Scientist: The target is the sulfur reduction protein DsrE from Desulfovibrionaceae: MNYDLCLHIDSKEPAILKLVLMNAANYIKALPGERFQLVVVANGPSAVQFHKSNEEFRAIAAPLQEQGLRIAICANALANSNMTRDDIWPGCDVVPAGLVEIVRLQREGFAYIKP

The starting nanobody is: QVQLVESGGGLVQAGGSLRLSCAASGLTFSTGTMAWFRRAPGKEREFVAAIKRLSGSTYYADSVKGRFTISRDHAKNTVSLQMNSLRPEDTAVYYCAAAYRGTKDLDKFEELVDYWGQGTRVTVSA

Folding the sequences together gives this model.
């Protein structure tokens, strides 16, 4: 079974990011022997939540990133929020456009879920 | 496409040292785990060392602990294995490995490996 999954967030609401990270944690826990890629793609207003000063969510995300969670943030979303790569927490990737990345992932066989 | 290319293997006398390198290309993620495995003649492939790409946390098989050091160059996307105090028992083909996932259970890590290098031979003479 291909378990590659893209989780999409575009909201600045903390409750939505918490839900996304909890979903990621539960997904990893449910598939202990399976190989897969797990990617959160963030675009729109959600970019502000990945600011390195958001220590609570950095602390929640860090162990998930250690278990393989990839976080991909849209460069346009960062620019619209007056942020650069230097403003986001470590280990995040910046992609040129979030929607293009989502399309690319789906063509590579990723499932897509927007919590 | 991801490719892992090992280098640095060769012949060395017991007590000597070698440094292996693994260059990764095509890796688009900044997380996950890189590792070294080895296969001695007539034996099953075994875990040697691993490093988490984000945190830099390292893990070693008991047989190499204290003698081998795994390290990474984050900017160059390379992983190295410094092998000191080499013994004839260290003779093997050494494989670089990469995984999107990490696990605390090293016994099961081999099953999670997504990419393997072709290997580099290390021969330790008595």
């Amino acid at each position: 079974m291909n378990y590659d999954l893209c989780l999409h967030i575009d909201s600045k609401e903390p409750a939505i990011l918490k839900l996304v990270l909890m979903n990621a944690a539960n997904y990893i826990k449910a598939l202990p022997g399976e190989r897969f890629q797990l990617v959160v793609v963030a675009n729109g207003p959600s970019a502000v939540q990945f600011h390195k000063s958001n220590e609570e969510f950095r602390a929640i995300a860090a162990p998930l990133q250690e278990q393989g969670l990839r976080i991909a943030i849209c460069a346009n979303a960062l620019a619209n929020s007056n942020m650069t790569r230097d403003d986001i927490w470590p280990g995040c990737d910046v992609v040129p456009a979030g929607l293009v990345e989502i399309v690319r992932l789906q063509r590579e066989g990723f499932a897509y879920i927007k919590p | 496409q991801v490719q892992l290319v090992e280098s640095g293997g060769g012949l060395v006398q017991a007590g000597g040292s070698l440094r292996l390198s693994c260059a990764a290309s095509g890796l688009t993620f900044s997380t996950g785990t890189m590792a070294w495995f080895r296969r001695a003649p007539g034996k099953e492939r075994e875990f040697v060392a691993a490093i988490k790409r984000l945190s830099g946390s390292t893990y070693y098989a008991d047989s190499v602990k204290g003698r081998f050091t795994i390290s990474r160059d984050h900017a160059k996307n390379t992983v190295s294995l410094q092998m000191n105090s080499l013994r004839p028992e260290d003779t093997a083909v050494y494989y670089c490995a990469a995984a999107y996932r990490g696990t605390k259970d090293l016994d099961k890590f081999e099953e999670l490996v997504d990419y393997w290098g072709q290997g580099t031979r290390v021969t330790v003479s008595a």

How does it sit?

Colleague: Every structure and binding effect here is computed, not measured. In the binder's CDR1, F29 rests against target R70, S30 hydrogen-bonds to target D93, and T31 touches target Q65. In CDR2, L54 lies against target Q65 and G91, while S55 hydrogen-bonds to target E66. In CDR3, Y100 meets target Q37, R101 and G102 bond to the target's backbone, and D114 forms a salt bridge with target R35.

Scientist: Any binding benefit from L54->I in the binder?

Colleague: None. It's a large predicted liability. Leucine fits between the target's helical Q65 and loop residue G91, whereas isoleucine leaves the binder without a reliable placement. Branching closer to the backbone may spoil that fit.

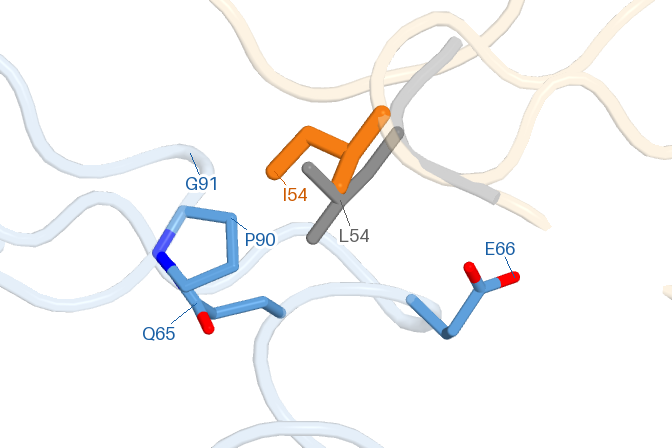
L54->I near target Q65 and G91, with the old side chain gray, the new one orange and target residues blue. Here and below, any dashes link polar atoms that lie close in one sampled model; a bond that most other predictions lack is treated as absent in the text.

Scientist: I'm thinking about Y100->L in CDR3. Worth it?

Colleague: Probably not; binding is predicted to fall sharply. Tyrosine leans on Q37 in a target strand, and with leucine no convincing complex emerges. A flat ring may suit glutamine's amide better than a branched hydrocarbon does.

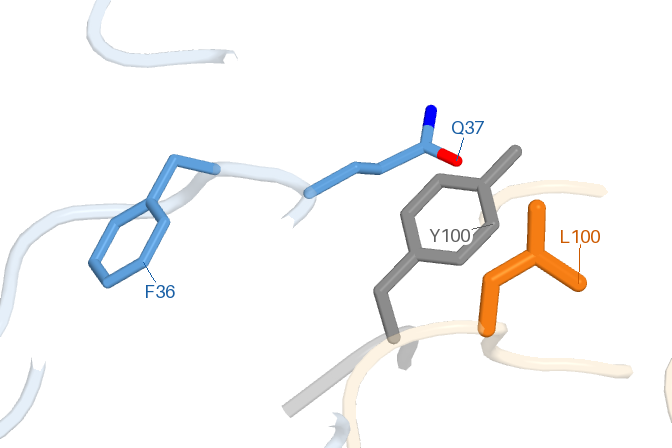
Y100->L beside target F36 and Q37.

Scientist: How does L112->I, also in CDR3, affect recognition of the target?

Colleague: Predicted recognition suffers. Leucine grazes the target loop from P32 to R35, while isoleucine settles against G33 and R35. That looks like closer contact, so the contacts don't explain the loss.

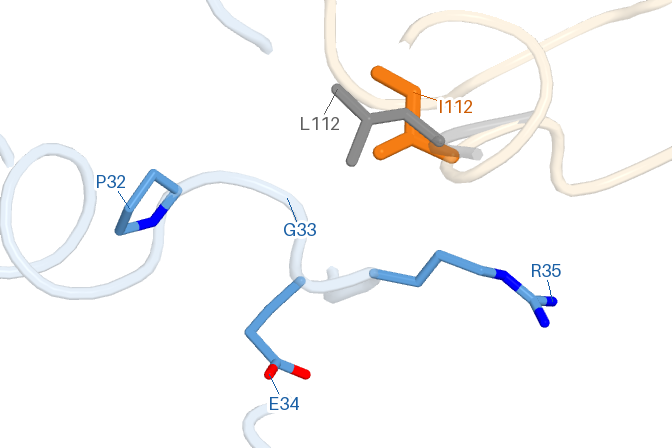
L112->I beside the target loop from P32 to R35.

Scientist: Would a variant with S55->G, R101->Y and D114->S bind better or worse than the incumbent, our best design so far?

Colleague: Far worse, by prediction, with no dependable pose. The original residues supply hydrogen bonds to target E66, bonds to the backbone of target L31 and E34, and the salt bridge to target R35, respectively. All change together, so none can be singled out.

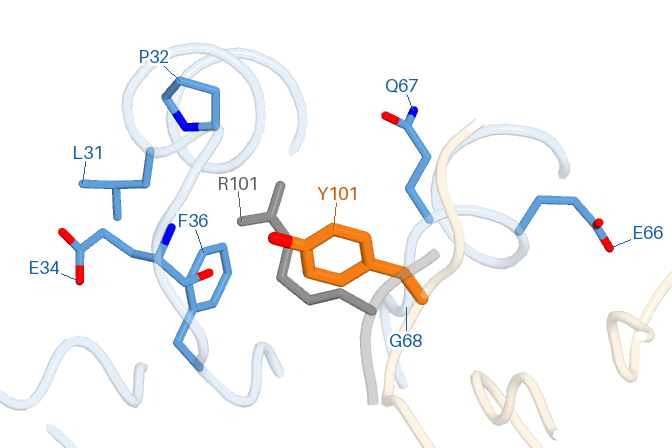
R101->Y near target L31, E34 and F36, with the variant laid onto the earlier design's pose.

Scientist: Any benefit from S55->D alone?

Colleague: None. It's a severe liability in the prediction, and the binder's placement becomes uncertain. This CDR2 serine bonds to target E66 through both backbone and side chain. Aspartate would put a negative charge beside that glutamate, which probably repels it.

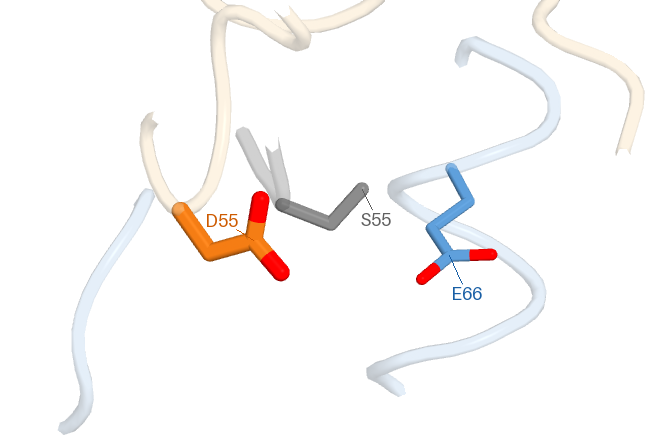
S55->D beside target E66.

Scientist: Is F29->Y in CDR1 worth making?

Colleague: Probably, yes. A gain in binding is predicted, and this becomes the incumbent. Tyrosine keeps the ring against R70 on a target strand and adds a hydrogen bond to it. The hydroxyl plausibly gives arginine a polar partner without sacrificing packing.

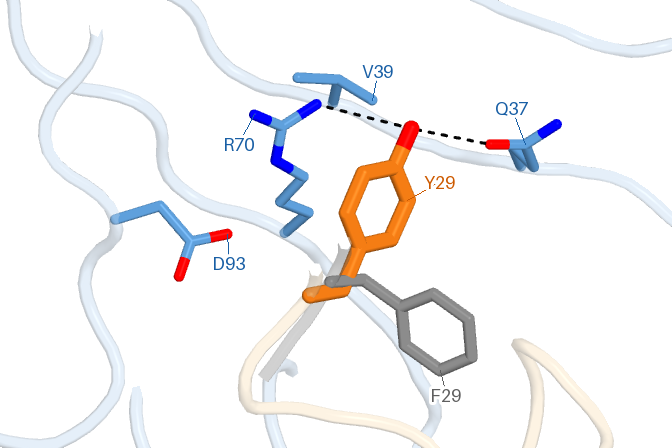
F29->Y near target R70 and D93.

Scientist: With Y29 in place, could you help me understand what L54->Y does to recognition?

Colleague: Modelled recognition suffers badly. Leucine's contact with target Q65 and G91 gives way to a complex with no settled arrangement. Since isoleucine also fares poorly, the site seems to prefer leucine's particular shape.

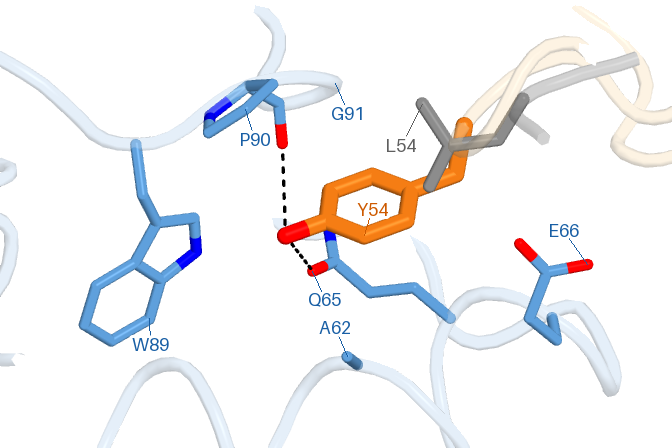
L54->Y near target Q65, W89 and G91.

Scientist: Would Y100->L, now on the Y29 design, bind better or worse than the incumbent?

Colleague: Much worse, as predicted in the earlier round too. The ring that lies on target Q37 is gone, and no trustworthy pose remains. The gain in CDR1 apparently cannot compensate.

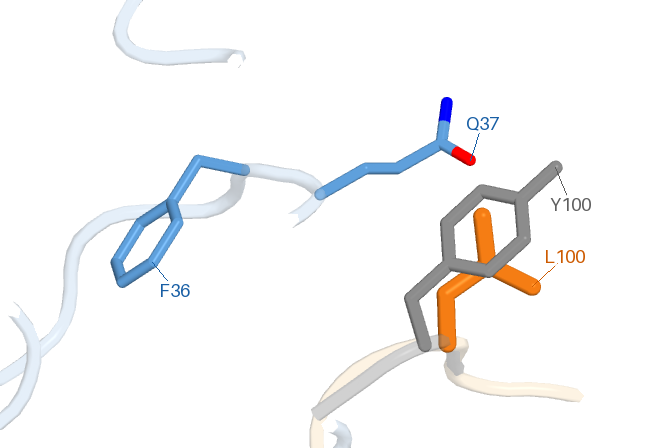
Y100->L next to target F36 and Q37.

Scientist: Any benefit from Y100->E instead?

Colleague: None; it's another large predicted loss, again without a clear placement. Glutamate could in principle hydrogen-bond to target Q37, but like leucine it lacks tyrosine's broad face, which may be what matters.

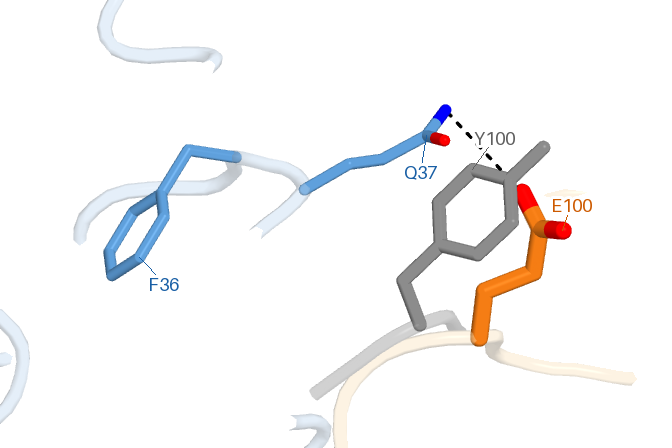
Y100->E beside target F36 and Q37.

Scientist: What about K108->L in CDR3? Worth it?

Colleague: Probably, yes. Binding is expected to improve, and L108 joins Y29 in the incumbent. Lysine has no consistent target partner, while leucine just brushes target P32. A nonpolar side chain may suit that proline, though so light a touch is a thin explanation.

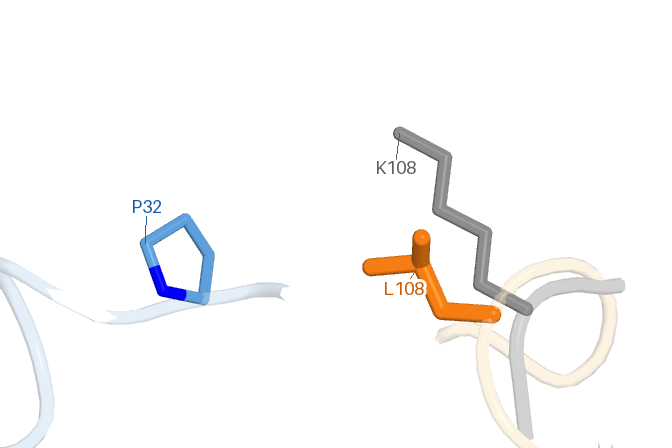
K108->L near target P32.

Scientist: How do T31->N, G102->F and E111->R together affect recognition?

Colleague: Predicted recognition improves, and all three carry forward. In CDR1, T31 rests on target Q65 and G68, whereas N31 hydrogen-bonds to the backbone of target G68 and L69. In CDR3, F102 keeps glycine's backbone-to-backbone bond with target Q67. Binder E111 hardly reaches target R35, but R111 bonds to it through its own backbone.

Elsewhere, binder K52 and L108 gain packing against target E66 and P32, respectively, while binder S30 loses its packing against target G91. Asparagine's amide suits exposed backbone, but this round doesn't isolate any edit's contribution.

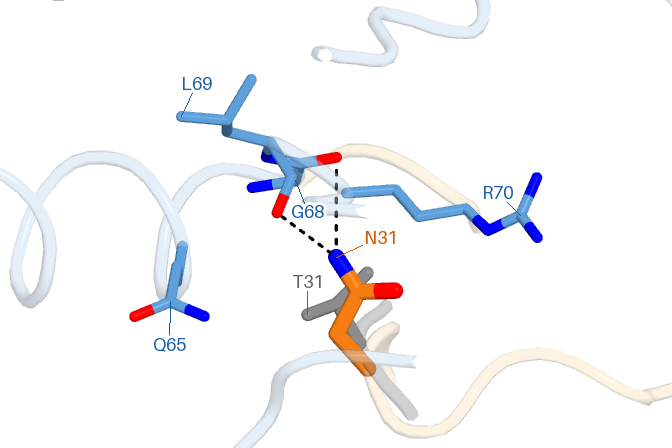
T31->N near target Q65, G68 and L69.

Scientist: Would the R111->Y variant bind better or worse than this new incumbent?

Colleague: Worse, according to the prediction, so R111 stays. The backbone bond to target R35 survives, and binder D114 regains its salt bridge with that residue. However, binder S30 loses its backbone bond to target D93, and binder L108 loses its packing on target P32. The cost may come from a shift across the interface.

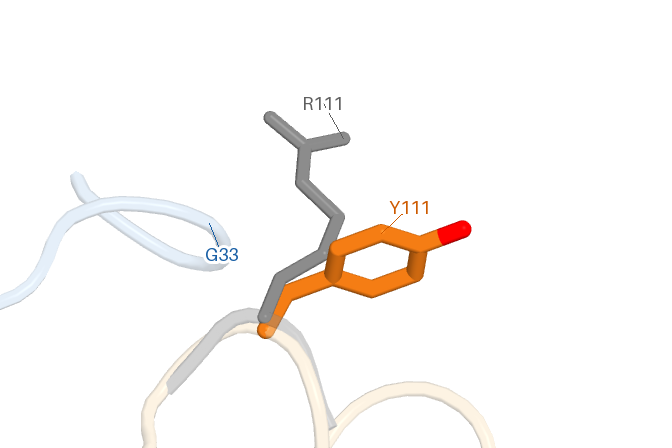
R111->Y near target G33.

Scientist: Any binding benefit from R101->G in CDR3?

Colleague: None. It's a major predicted liability, leaving no credible pose. Arginine hydrogen-bonds to the backbone of target I28, L31 and E34 and lies against target F36. Its long side chain can offer donors to several carbonyls at once. Glycine removes that reach and may also loosen the loop.

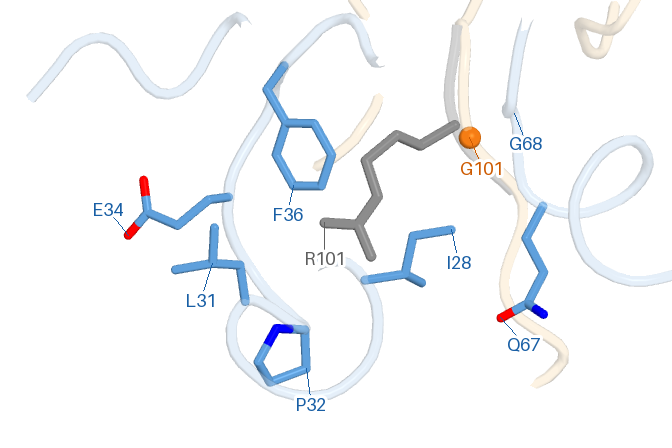
R101->G near target I28, L31, E34 and F36, with the variant laid onto the earlier design's pose.

Scientist: I'm thinking about S30->K, Y100->S and L112->W together. Worth it?

Colleague: Probably not; computed binding falls steeply. Binder S30 hydrogen-bonds to target D93 and the G91 backbone, whereas K30 merely rests on D93 and brings its positive charge near target R85. Binder S100 trades tyrosine's packing on target Q37 for a bond to the target's F36 backbone. Binder W112 spreads along target P32 to R35, where leucine meets only G33.

Elsewhere, binder N31 swaps the target's G68 backbone for that of Q65, and binder D114 pairs with target R35. Binder K52 loses its bond to the target's E66 backbone, and binder L54 its packing on target G91. The new contacts apparently don't offset the losses, but no single edit can be blamed.

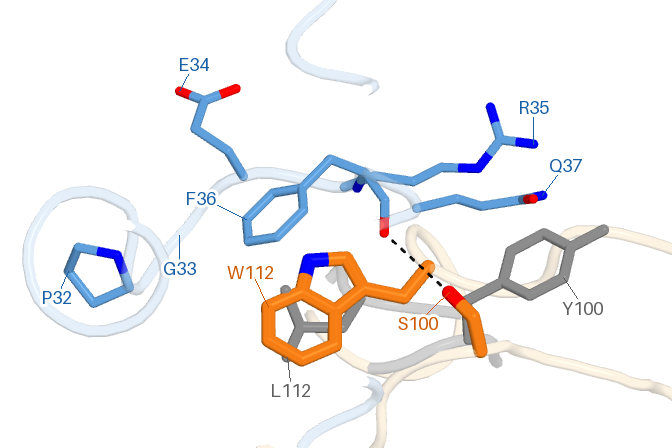
L112->W and Y100->S beside target residues P32 to Q37.

Scientist: I wonder what Y29->W in CDR1 does to recognition.

Colleague: Predicted recognition looks essentially the same, so the incumbent keeps Y29. Tyrosine here hydrogen-bonds to target R70 and R104, while tryptophan retains only the packing on R70. Binder N31 also switches from the target's G68 backbone to that of Q65. Perhaps the larger ring makes up for the missing bonds in a way phenylalanine cannot.

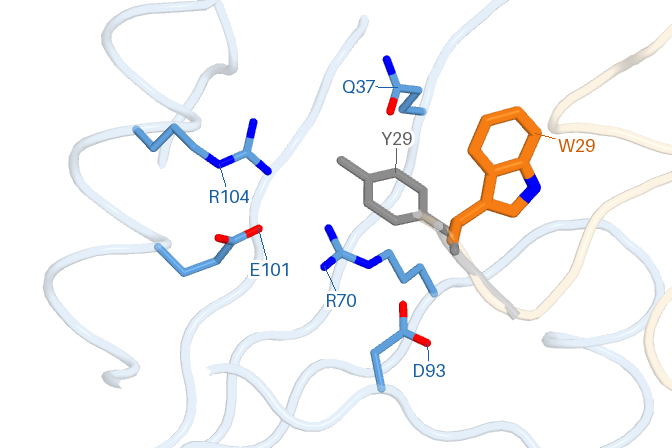
Y29->W near target R70 and R104.

Scientist: Would S30->K, R101->V and F102->S together bind better or worse than the incumbent?

Colleague: Far worse in the prediction, with no reliable placement. The edits remove the serine that bonds to target G91 and D93 and the arginine that grips the target backbone around L31. Binder F102 bonds to target Q67 through its backbone, which serine could in principle preserve. Losing R101 is a plausible cause given the glycine result, but this round doesn't separate the three.

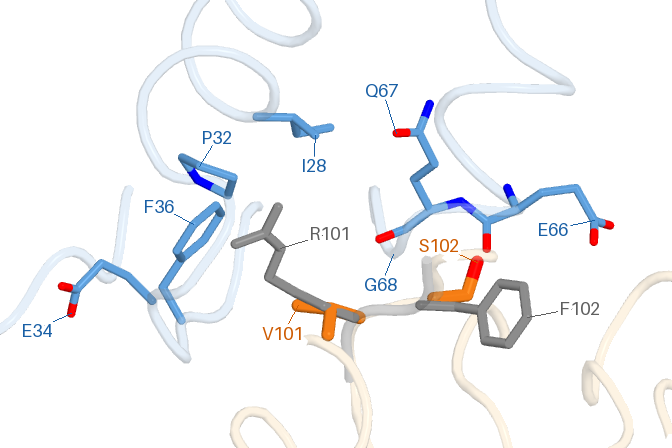
R101->V and F102->S near target I28, E34, F36 and Q67, with the variant laid onto the earlier design's pose.

Scientist: Which design is best overall?

Colleague: The one carrying F29->Y, T31->N, G102->F, K108->L and E111->R. It has a confidently modelled interface and is predicted to bind far better than the start. Its sequence is: QVQLVESGGGLVQAGGSLRLSCAASGLTYSNGTMAWFRRAPGKEREFVAAIKRLSGSTYYADSVKGRFTISRDHAKNTVSLQMNSLRPEDTAVYYCAAAYRFTKDLDLFERLVDYWGQGTRVTVSA

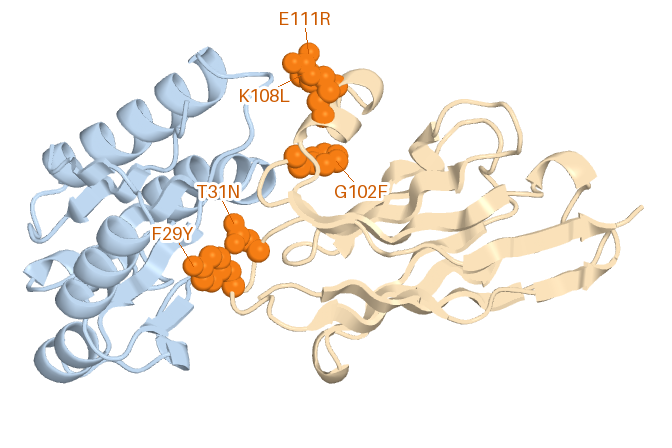
The whole final complex, with the target pale blue, the binder pale orange and side chains that differ from the start as orange spheres.

Scientist: So what does this target want from a binder?

Colleague: The predictions favor hydrogen bonds to its exposed backbone, supported by well-shaped packing. In the binder's CDR3, that means arginine at 101 reaching into the target loop, tyrosine at 100 against target Q37, and leucines at 108 and 112 beside target P32 and G33. In CDR1, they favor tyrosine or tryptophan at 29 against target R70. Serine at 30 bonds to target D93, though it is only ever replaced alongside other edits. In CDR2, they favor leucine at 54 and serine at 55. Binder N31, F102 and R111 are favored as a set, with arginine preferred over tyrosine at 111.

They argue against an acid facing target E66, stripping the side chain from binder R101, and replacing the ring of binder Y100 with leucine or glutamate. Even isoleucine for leucine carries a predicted cost at binder positions 54 and 112, so shape appears to matter as much as chemical class.